Client: The target is a bacterial nuclear transport factor 2 family protein: MNKTLIRKFVDDVLVGKNRAALESYYNGDQYIQHNPLFSDGVSSLKQALTAAGQGASFGYDQVHMVLGEGNFVLVVSELKSPKGTSAAVYDLFRVENGKIAEHWDVVQEIPAKTEWKNTNGKF

The starting nanobody, numbered sequentially along its chain, is: QVQLVESGGGLVQAGGSLRLSCAASGFTVRYNNMAWYRQAPGKEREWVAAIFWIEFFTKYADSVKGRFTISRDNAKNTVYLQMNSLKPEDTAVYYCYVYIGDDYWGQGTQVTVSA

Predicted structure:
Amino acid sequence: MNKTLIRKFVDDVLVGKNRAALESYYNGDQYIQHNPLFSDGVSSLKQALTAAGQGASFGYDQVHMVLGEGNFVLVVSELKSPKGTSAAVYDLFRVENGKIAEHWDVVQEIPAKTEWKNTNGKF
Amino acid sequence: QVQLVESGGGLVQAGGSLRLSCAASGFTVRYNNMAWYRQAPGKEREWVAAIFWIEFFTKYADSVKGRFTISRDNAKNTVYLQMNSLKPEDTAVYYCYVYIGDDYWGQGTQVTVSA
């Protein structure tokens, strides 16, 4: 249930297949954010997604893993830049009463492949 | 208080280049998504380019891809728009923009590209 909910949320909102559904995943403005660059509440997510208003948005290029335990769901995704660099994005969500209640993330740039000391990559 | 001040506009011949600057105060450009918009006479304001808090992540309108580059200098708290291969259709007032709980716009800088 929680993994299915969060997988649908990521596809709709973070990949961007149906951004109009965003508010349906939250219980009003009850949303605790742990990324120190964003405030609590749904408005912070809107800011992160639209870059700088209506005309610019980003979305994840690929979801690699969705892992769940209890009320927590971890999503591992890839975000690519136009210049060919990529980032690994780990999003941890806490679900409460079928709604997203809390979020943590880590974003790390992936070095150019010529710098890798293994062949496995970040995914 | 949040302030954005654009500069670097002017008159340039087609094929030329300009670099716009957006000096910011009241917040840190390093930690915020920022964008450039433009508005030509008689048209609605349109998005041009954005730079995210994930520093390597930038996006461009199709009409400017490959010609314009958005960047920032965190030490100067300033965002730039490098505009190359300018065309007459790039003529507009260019605005710097940030959303920090509310929309904030600069006063704009005029770019005029002559044929």
């Amino acid at each position: 249930m929680n993994k299915t909910l969060i997988r649908k949320f990521v596809d709709d909102v973070l990949v961007g297949k149906n951004r109009a559904a965003l508010e349906s995943y939250y219980n009003g403005d009850q949303y605790i954010q742990h990324n120190p660059l964003f405030s609590d509440g749904v408005s912070s997510l809107k800011q992160a997604l639209t870059a700088a208003g209506q005309g610019a948005s980003f979305g994840y290029d690929q979801v690699h893993m969705v892992l769940g335990e209890g009320n927590f769901v971890l999503v591992v995704s890839e975000l690519k830049s136009p210049k060919g660099t990529s980032a690994a994005v780990y999003d941890l969500f806490r679900v409460e009463n079928g709604k997203i209640a809390e979020h943590w993330d880590v974003v790390q740039e992936i070095p150019a492949k010529t710098e890798w000391k293994n062949t496995n990559g970040k995914f | 208080q949040v302030q954005l001040v654009e500069s670097g506009g002017g008159l340039v011949q087609a094929g030329g280049s300009l670099r716009l600057s957006c000096a910011a105060s009241g917040f840190t450009v390093r930690y915020n998504n920022m964008a450039w918009y433009r508005q030509a006479p008689g048209k609605e304001r349109e998005w041009v380019a954005a730079i995210f808090w994930i520093e390597f992540f930038t996006k461009y309108a199709d009409s400017v891809k490959g010609r314009f580059t958005i960047s920032r200098d965190n030490a100067k708290n300033t965002v730039y728009l490098q505009m190359n291969s300018l065309k007459p259709e790039d003529t507009a007032v260019y605005y710097c923009y940030v959303y920090i709980g509310d929309d904030y716009w600069g006063q704009g800088t005029q770019v005029t590209v002559s044929a």

Consultant: All the structures and binding outcomes here are computed, and none is measured.

Client: In the binder's CDR2, Ile54 packs against target Val107. What happens with Ile54 to Lys?

Consultant: It is predicted to bind far worse, with no reliable pose. A charged side chain probably suits this nonpolar spot badly. The starting design remains our reference.

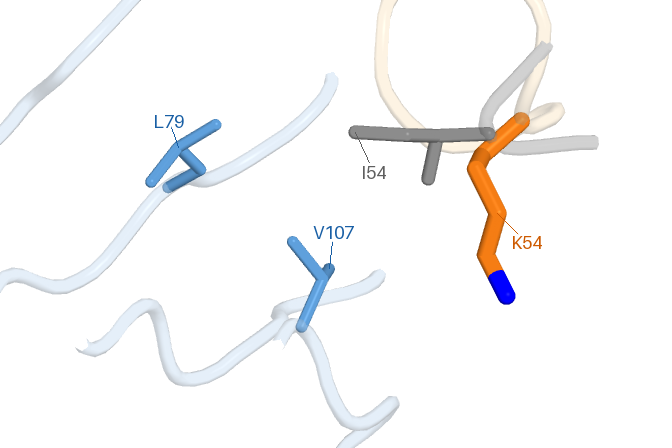
Binder Ile54 to Lys near target Leu79 and Val107, with the old side chain gray, the new one orange and target residues blue. Each close-up shows one of several predicted models, with close polar atoms joined by dashes; a bond that most other predictions lack is treated as absent in the text.

Client: What about Ile54 to Trp with Met34 to Gln? Met34, in CDR1, only grazes target Ala51.

Consultant: This mutant is much less likely to bind, by the model, and has no settled position. Tryptophan may be too bulky beside target Val107, though either mutation could be responsible.

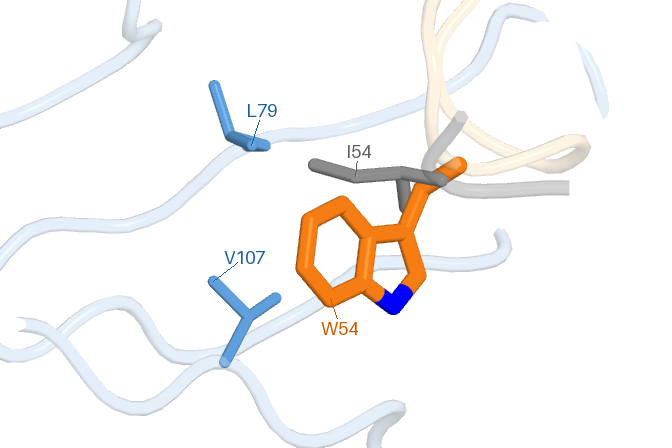
Ile54 to Trp, with target Leu79 and Val107.

Client: Trp53 in CDR2 lies against target Leu37 and Phe38. How does Trp53 to Pro fare?

Consultant: Expect a far weaker binder, with no convincing complex predicted. Proline removes a broad hydrophobic surface and may also distort the loop.

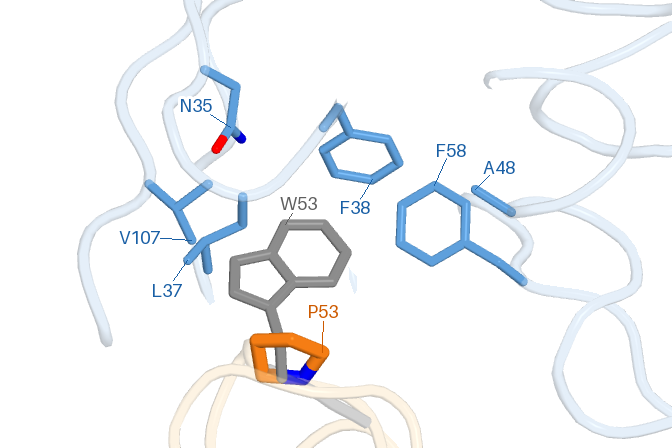
Trp53 to Pro, with target residues including Leu37 and Phe38.

Client: Tyr31 in CDR1 also touches target Leu37. And Tyr31 to Arg?

Consultant: Predicted binding is about the same, so the reference stays. Arginine still packs on Leu37 and hydrogen-bonds to its backbone, but binder Asn33 and Phe52 lose contact with target Ala51. Gains and losses may cancel.

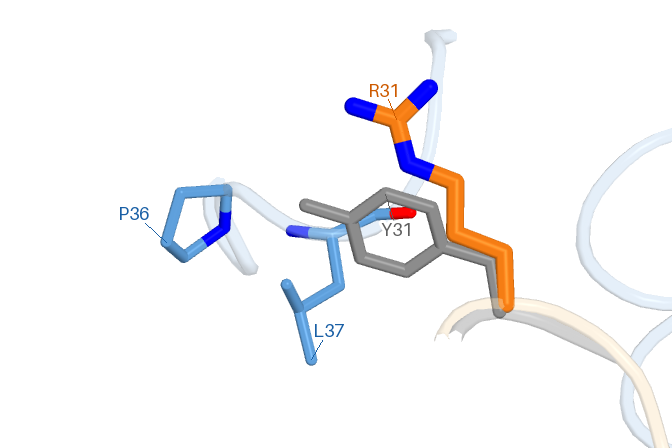
Tyr31 to Arg near target Pro36 and Leu37, with the old binder laid onto the new pose.

Client: Suppose we combine Phe56 to Leu with Tyr99 to Trp. Phe56 in CDR2 contacts target Ser86, Ala87 and Glu109. Tyr99 in CDR3 packs on target Gln47 and hydrogen-bonds to it through its own backbone.

Consultant: The pair is predicted to destabilize the complex severely, leaving no trustworthy pose. Two separate patches change together, so the cause is unclear.

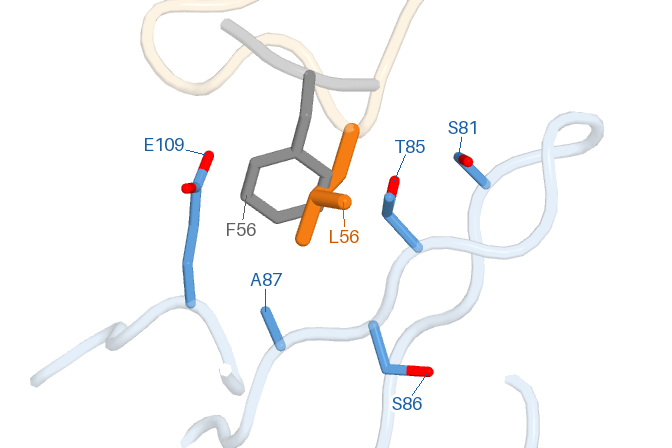
Phe56 to Leu, with target residues including Ser86, Ala87 and Glu109.

Client: Phe57 in CDR2 rests on target Phe58, Leu79 and Lys80. What does Phe57 to Arg do?

Consultant: It makes a poorer predicted binder, whose placement is uncertain. A positive charge probably fits badly against two hydrophobic residues and a lysine.

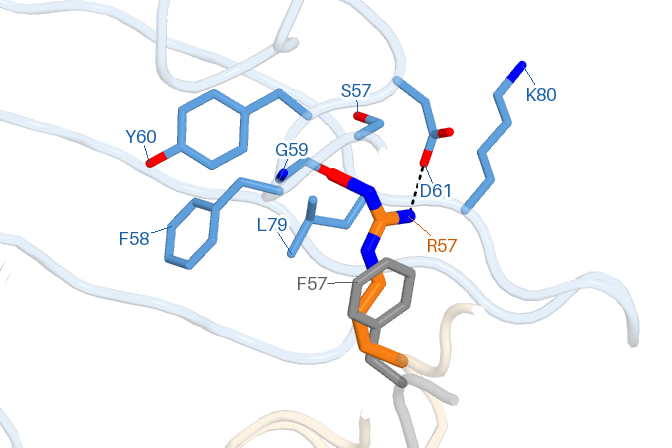
Phe57 to Arg, with target residues including Phe58, Leu79 and Lys80.

Client: Back at the tyrosine on target Leu37, what about Tyr31 to Ser?

Consultant: That is predicted to bind better and becomes the reference. Serine still touches Leu37, as binder Arg30 now does, and framework Tyr37 gains a hydrogen bond to the target's Gln54 backbone. The ring seems dispensable, and a small residue may let the binder settle differently.

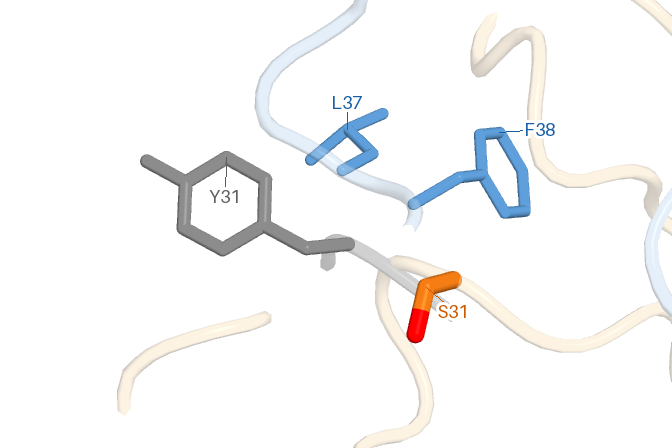
Tyr31 to Ser, with target Leu37 and Phe38.

Client: In this reference, Tyr97 in CDR3 only brushes target Ala52 and Gly53. How about Tyr97 to Gly?

Consultant: The mutant is more likely to bind, by the model, so we keep it. Glycine hardly touches Ala52, but binder Asn33 now packs on target Thr50 and Ala51 and hydrogen-bonds to the Gln47 backbone. Removing the ring may give that target loop room.

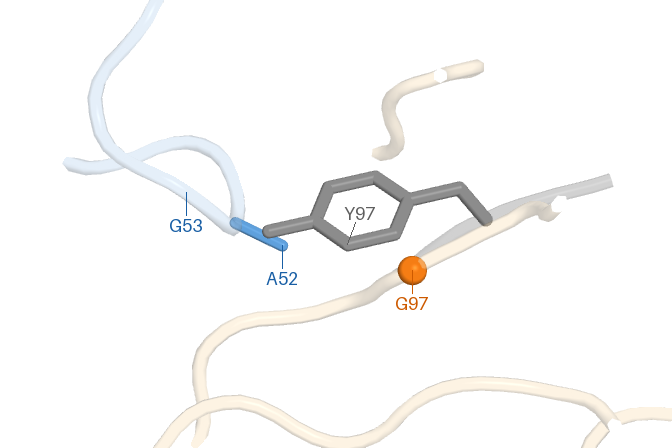
Tyr97 to Gly, with target Ala52 and Gly53.

Client: What of Phe56 to Ile with Thr58 to Val, both in CDR2? Phe56 now contacts target Glu109, while Thr58 skims target Ser81, Pro82 and Lys83.

Consultant: Together they give a better predicted binder, and both carry forward. Ile56 reaches target Ser81, Ser86 and Ala87 as well as Glu109, while binder Val58 and Tyr60 pack on Pro82. Compact, branched side chains may fit this surface more closely, but the credit can't be divided.

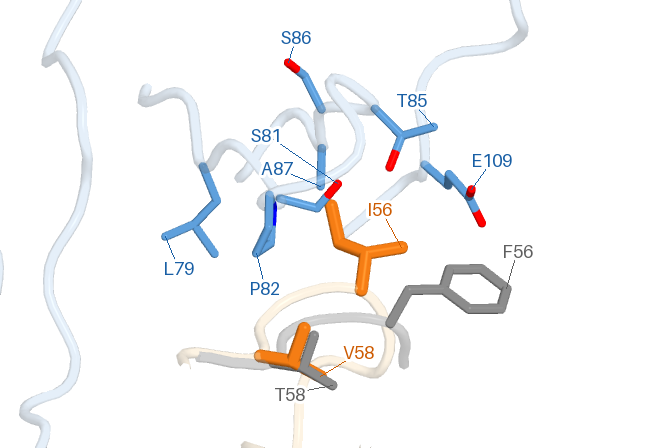
Phe56 to Ile and Thr58 to Val, with target residues including Pro82, Ala87 and Glu109.

Client: In CDR3, Tyr99 lies on target Gln47 and Thr50, and Ile100 on Gln47. What follows from Tyr99 to Lys with Ile100 to Asp?

Consultant: The mutant is expected to be a much weaker binder, and no dependable pose emerges. Both mutations put charges against uncharged target residues, which may cost packing without supplying a salt bridge.

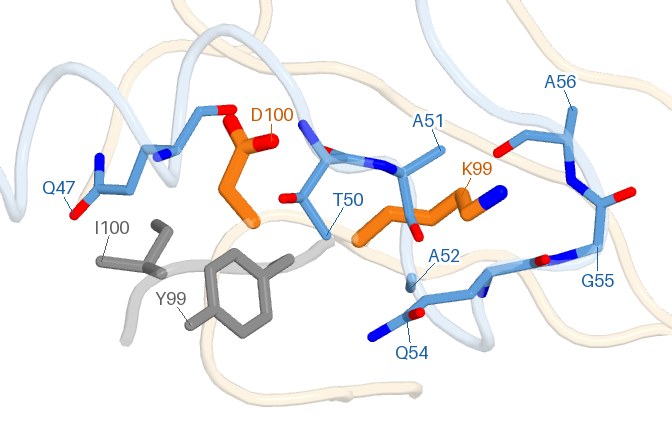
Tyr99 to Lys and Ile100 to Asp near target Gln47 and Thr50, with the mutant laid onto the earlier design's pose.

Client: And Asn33 to Leu with Tyr99 to Pro? Asn33 in CDR1 hydrogen-bonds to the target backbone at Gln47, Ala48 and Thr50, beside Tyr99's patch.

Consultant: This one is predicted to bind far worse and cannot be placed with confidence. Leucine's side chain can't form hydrogen bonds, and proline removes the ring while constraining the backbone. Either could explain it.

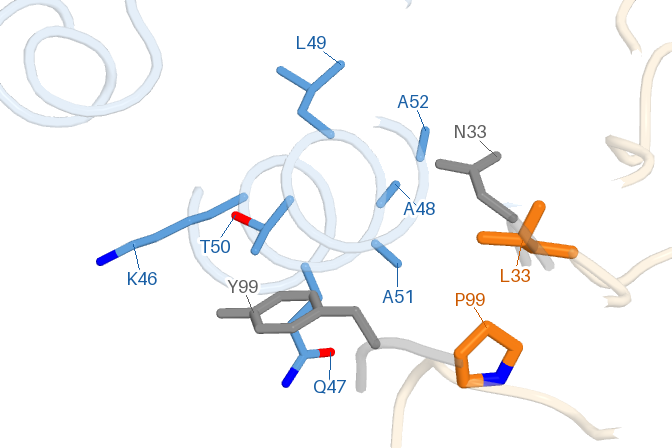
Asn33 to Leu and Tyr99 to Pro, with target Lys46 through Ala52.

Client: Binder Ile54 now sits against target Phe58, Leu79 and Val107. What about Ile54 to Val?

Consultant: Predicted binding is essentially unchanged, and the reference keeps isoleucine. Valine touches the same residues, so a slightly smaller branched hydrophobe apparently suffices.

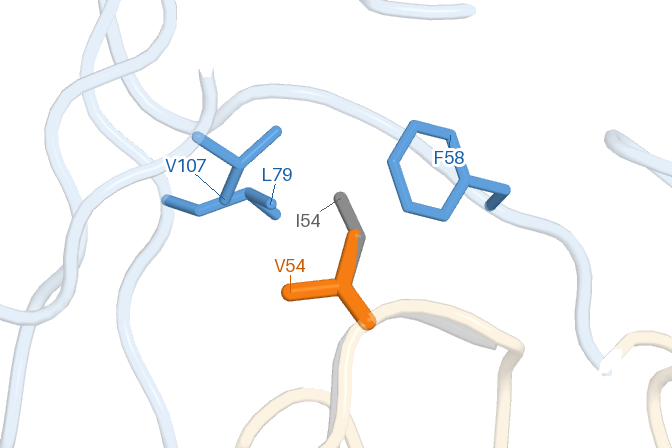
Ile54 to Val, with target Phe58, Leu79 and Val107.

Client: Consider Phe57 to Tyr with Tyr99 to Leu. Phe57 contacts target Phe58, Gly59 and Leu79, and Tyr99 still covers target Gln47 and Thr50.

Consultant: They make a far poorer predicted binder. Tyr57 hydrogen-bonds to the Gly59 backbone, and Leu99 keeps the old contacts and adds target Ala52. However, binder Trp53 loses its packing and hydrogen bond with target Ala48, and Phe52 leaves target Ala51. Those indirect losses may outweigh the gains.

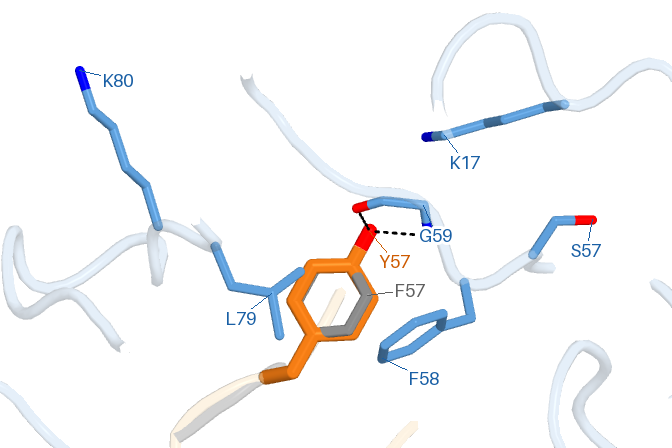
Phe57 to Tyr, with target residues including Phe58, Gly59 and Leu79.

Client: What if Gly97 to Met, at the edge of target Ala52, accompanies Tyr99 to Asn, on target Gln47 and Thr50?

Consultant: By the model, that is far less likely to bind. Met97 makes only glancing contact, and Asn99 keeps Thr50 alone. Binder Asn33 loses the very contacts it gained with Gly97, suggesting that bulk at 97 interferes, though the missing tyrosine may matter too.

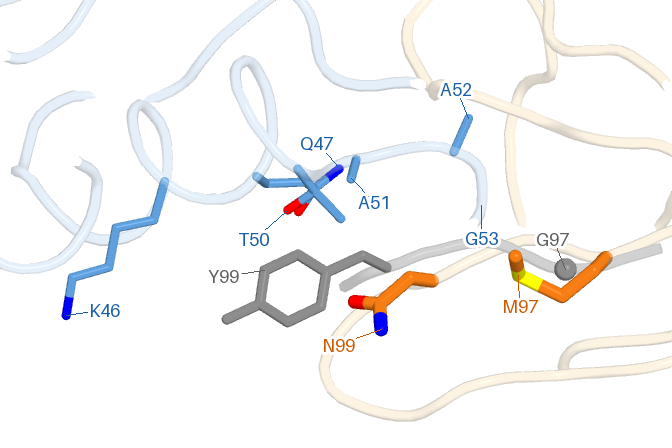
Gly97 to Met and Tyr99 to Asn, with target residues including Gln47, Thr50 and Ala52.

Client: Ala50 in CDR2 is just within reach of target Ala51 and Ala56. Does Ala50 to Val change anything?

Consultant: It is predicted to bind about equally well and isn't adopted. Valine's contact is just as marginal, and binder Phe52 loses touch with both alanines. The added bulk appears to buy nothing.

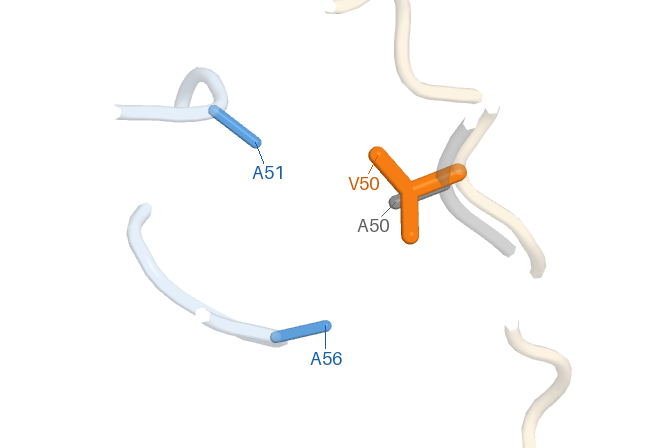
Ala50 to Val, with target Ala51 and Ala56.

Client: And Ile54 to Arg, at the site formed by target Phe58, Leu79 and Val107?

Consultant: That is predicted to destabilize the complex greatly. Arginine forms a salt bridge with target Asp105 and still touches Val107, but gives up Phe58 and Leu79. As lysine also fares badly here, a charge seems a poor substitute for hydrophobic packing, even when it finds a partner.

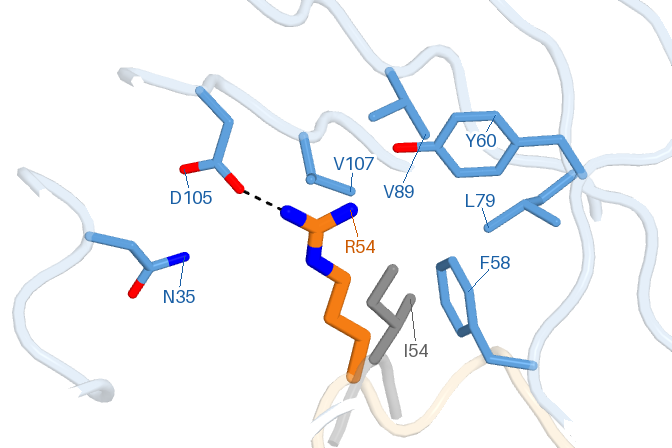
Ile54 to Arg, with target Phe58, Leu79, Asp105 and Val107 among the residues drawn.

Client: Asp103 in CDR3 touches target Ala52 and hydrogen-bonds to the target's Gly53 backbone. How does Asp103 to Leu do?

Consultant: It is expected to be a far weaker binder. Leucine packs on both residues but loses the hydrogen bond, and binder Tyr37 and Trp53 lose theirs to target Gly55 and Ala48. This exposed backbone probably needs a polar partner.

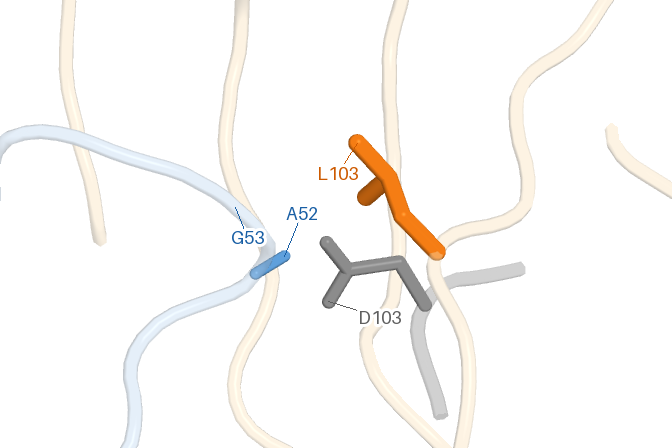
Asp103 to Leu, with target Ala52 and Gly53.

Client: What about Phe57 to Met with Lys59 to Arg, in CDR2? Phe57 covers target Phe58, Gly59 and Leu79. Lys59 packs on target Ala56 and hydrogen-bonds to the target's Ser57 backbone.

Consultant: This pair is predicted to bind better and becomes the reference. Both keep the old contacts, Arg59 adds a hydrogen bond to the Gly59 backbone, and binder Ile56 gains target Leu79 and Lys80. Methionine's flexibility and arginine's extra donors could each help, but neither mutation appears alone.

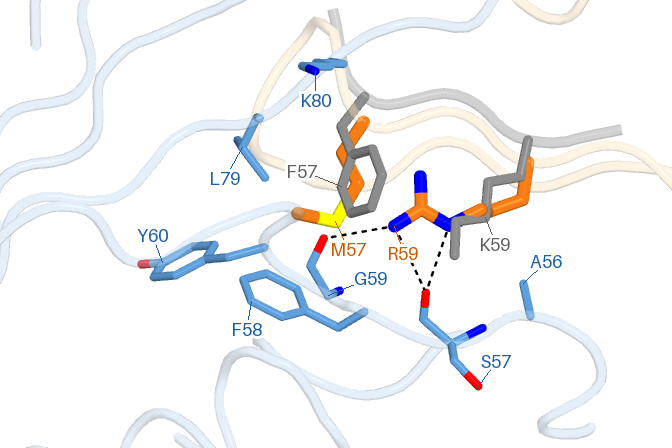
Phe57 to Met and Lys59 to Arg, with target Ala56 through Tyr60, Leu79 and Lys80.

Client: And Met57 to Phe with Tyr99 to Phe? Met57 touches target Phe58, Gly59 and Leu79, and Tyr99 touches target Gln47 and Thr50.

Consultant: The result is a poorer predicted binder, so the reference stands. Both rings retain those contacts, and binder Arg59 gains a salt bridge to target Asp61, while binder Trp53 loses target Phe58. The contacts don't clearly explain the decline.

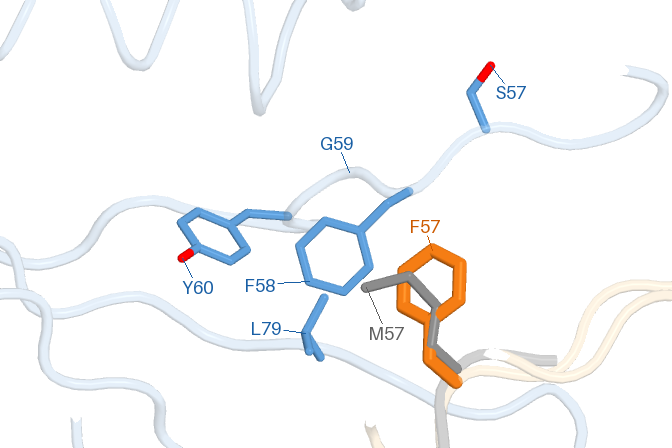
Met57 to Phe, with target Ser57 through Tyr60 and Leu79.

Client: Which design comes out best overall?

Consultant: The one carrying Tyr31 to Ser, Phe56 to Ile, Phe57 to Met, Thr58 to Val, Lys59 to Arg and Tyr97 to Gly. It is predicted to bind far better than the start, with a confidently modelled interface: QVQLVESGGGLVQAGGSLRLSCAASGFTVRSNNMAWYRQAPGKEREWVAAIFWIEIMVRYADSVKGRFTISRDNAKNTVYLQMNSLKPEDTAVYYCGVYIGDDYWGQGTQVTVSA

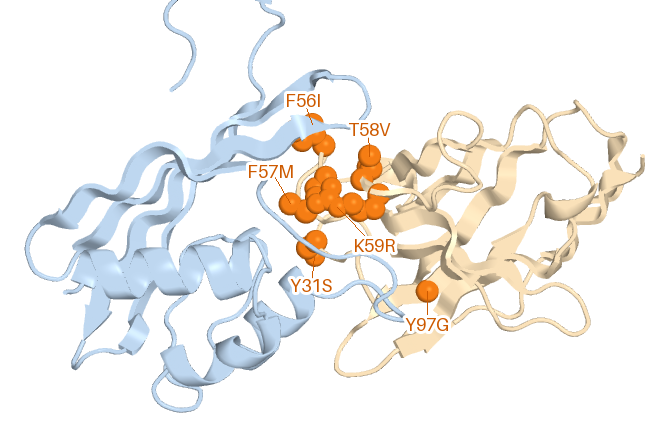
The whole final complex, with the target pale blue, the binder pale orange and side chains that differ from the start as orange spheres.

Client: So what does this target want from a binder?

Consultant: The predictions favor a hydrophobic CDR2 against target Phe38, Phe58, Leu79 and Val107: tryptophan at binder position 53, isoleucine or valine at 54, and a nonpolar residue such as methionine at 57. Ile56 and Val58, favored as a pair, extend the packing to target Ala87 and Pro82.

Along the target's backbone from Gln47 to Gly59, they favor hydrogen-bonding side chains, supplied by binder Asn33, Tyr37, Arg59 and Asp103. Small residues do best at binder positions 31 and 97. Tyr99 is worth keeping, since every mutant replacing it is predicted to bind worse, although each also carries another mutation.

They argue against positive charges at binder positions 54 and 57, proline at 53, and trading Asp103's hydrogen bond for hydrophobic contact.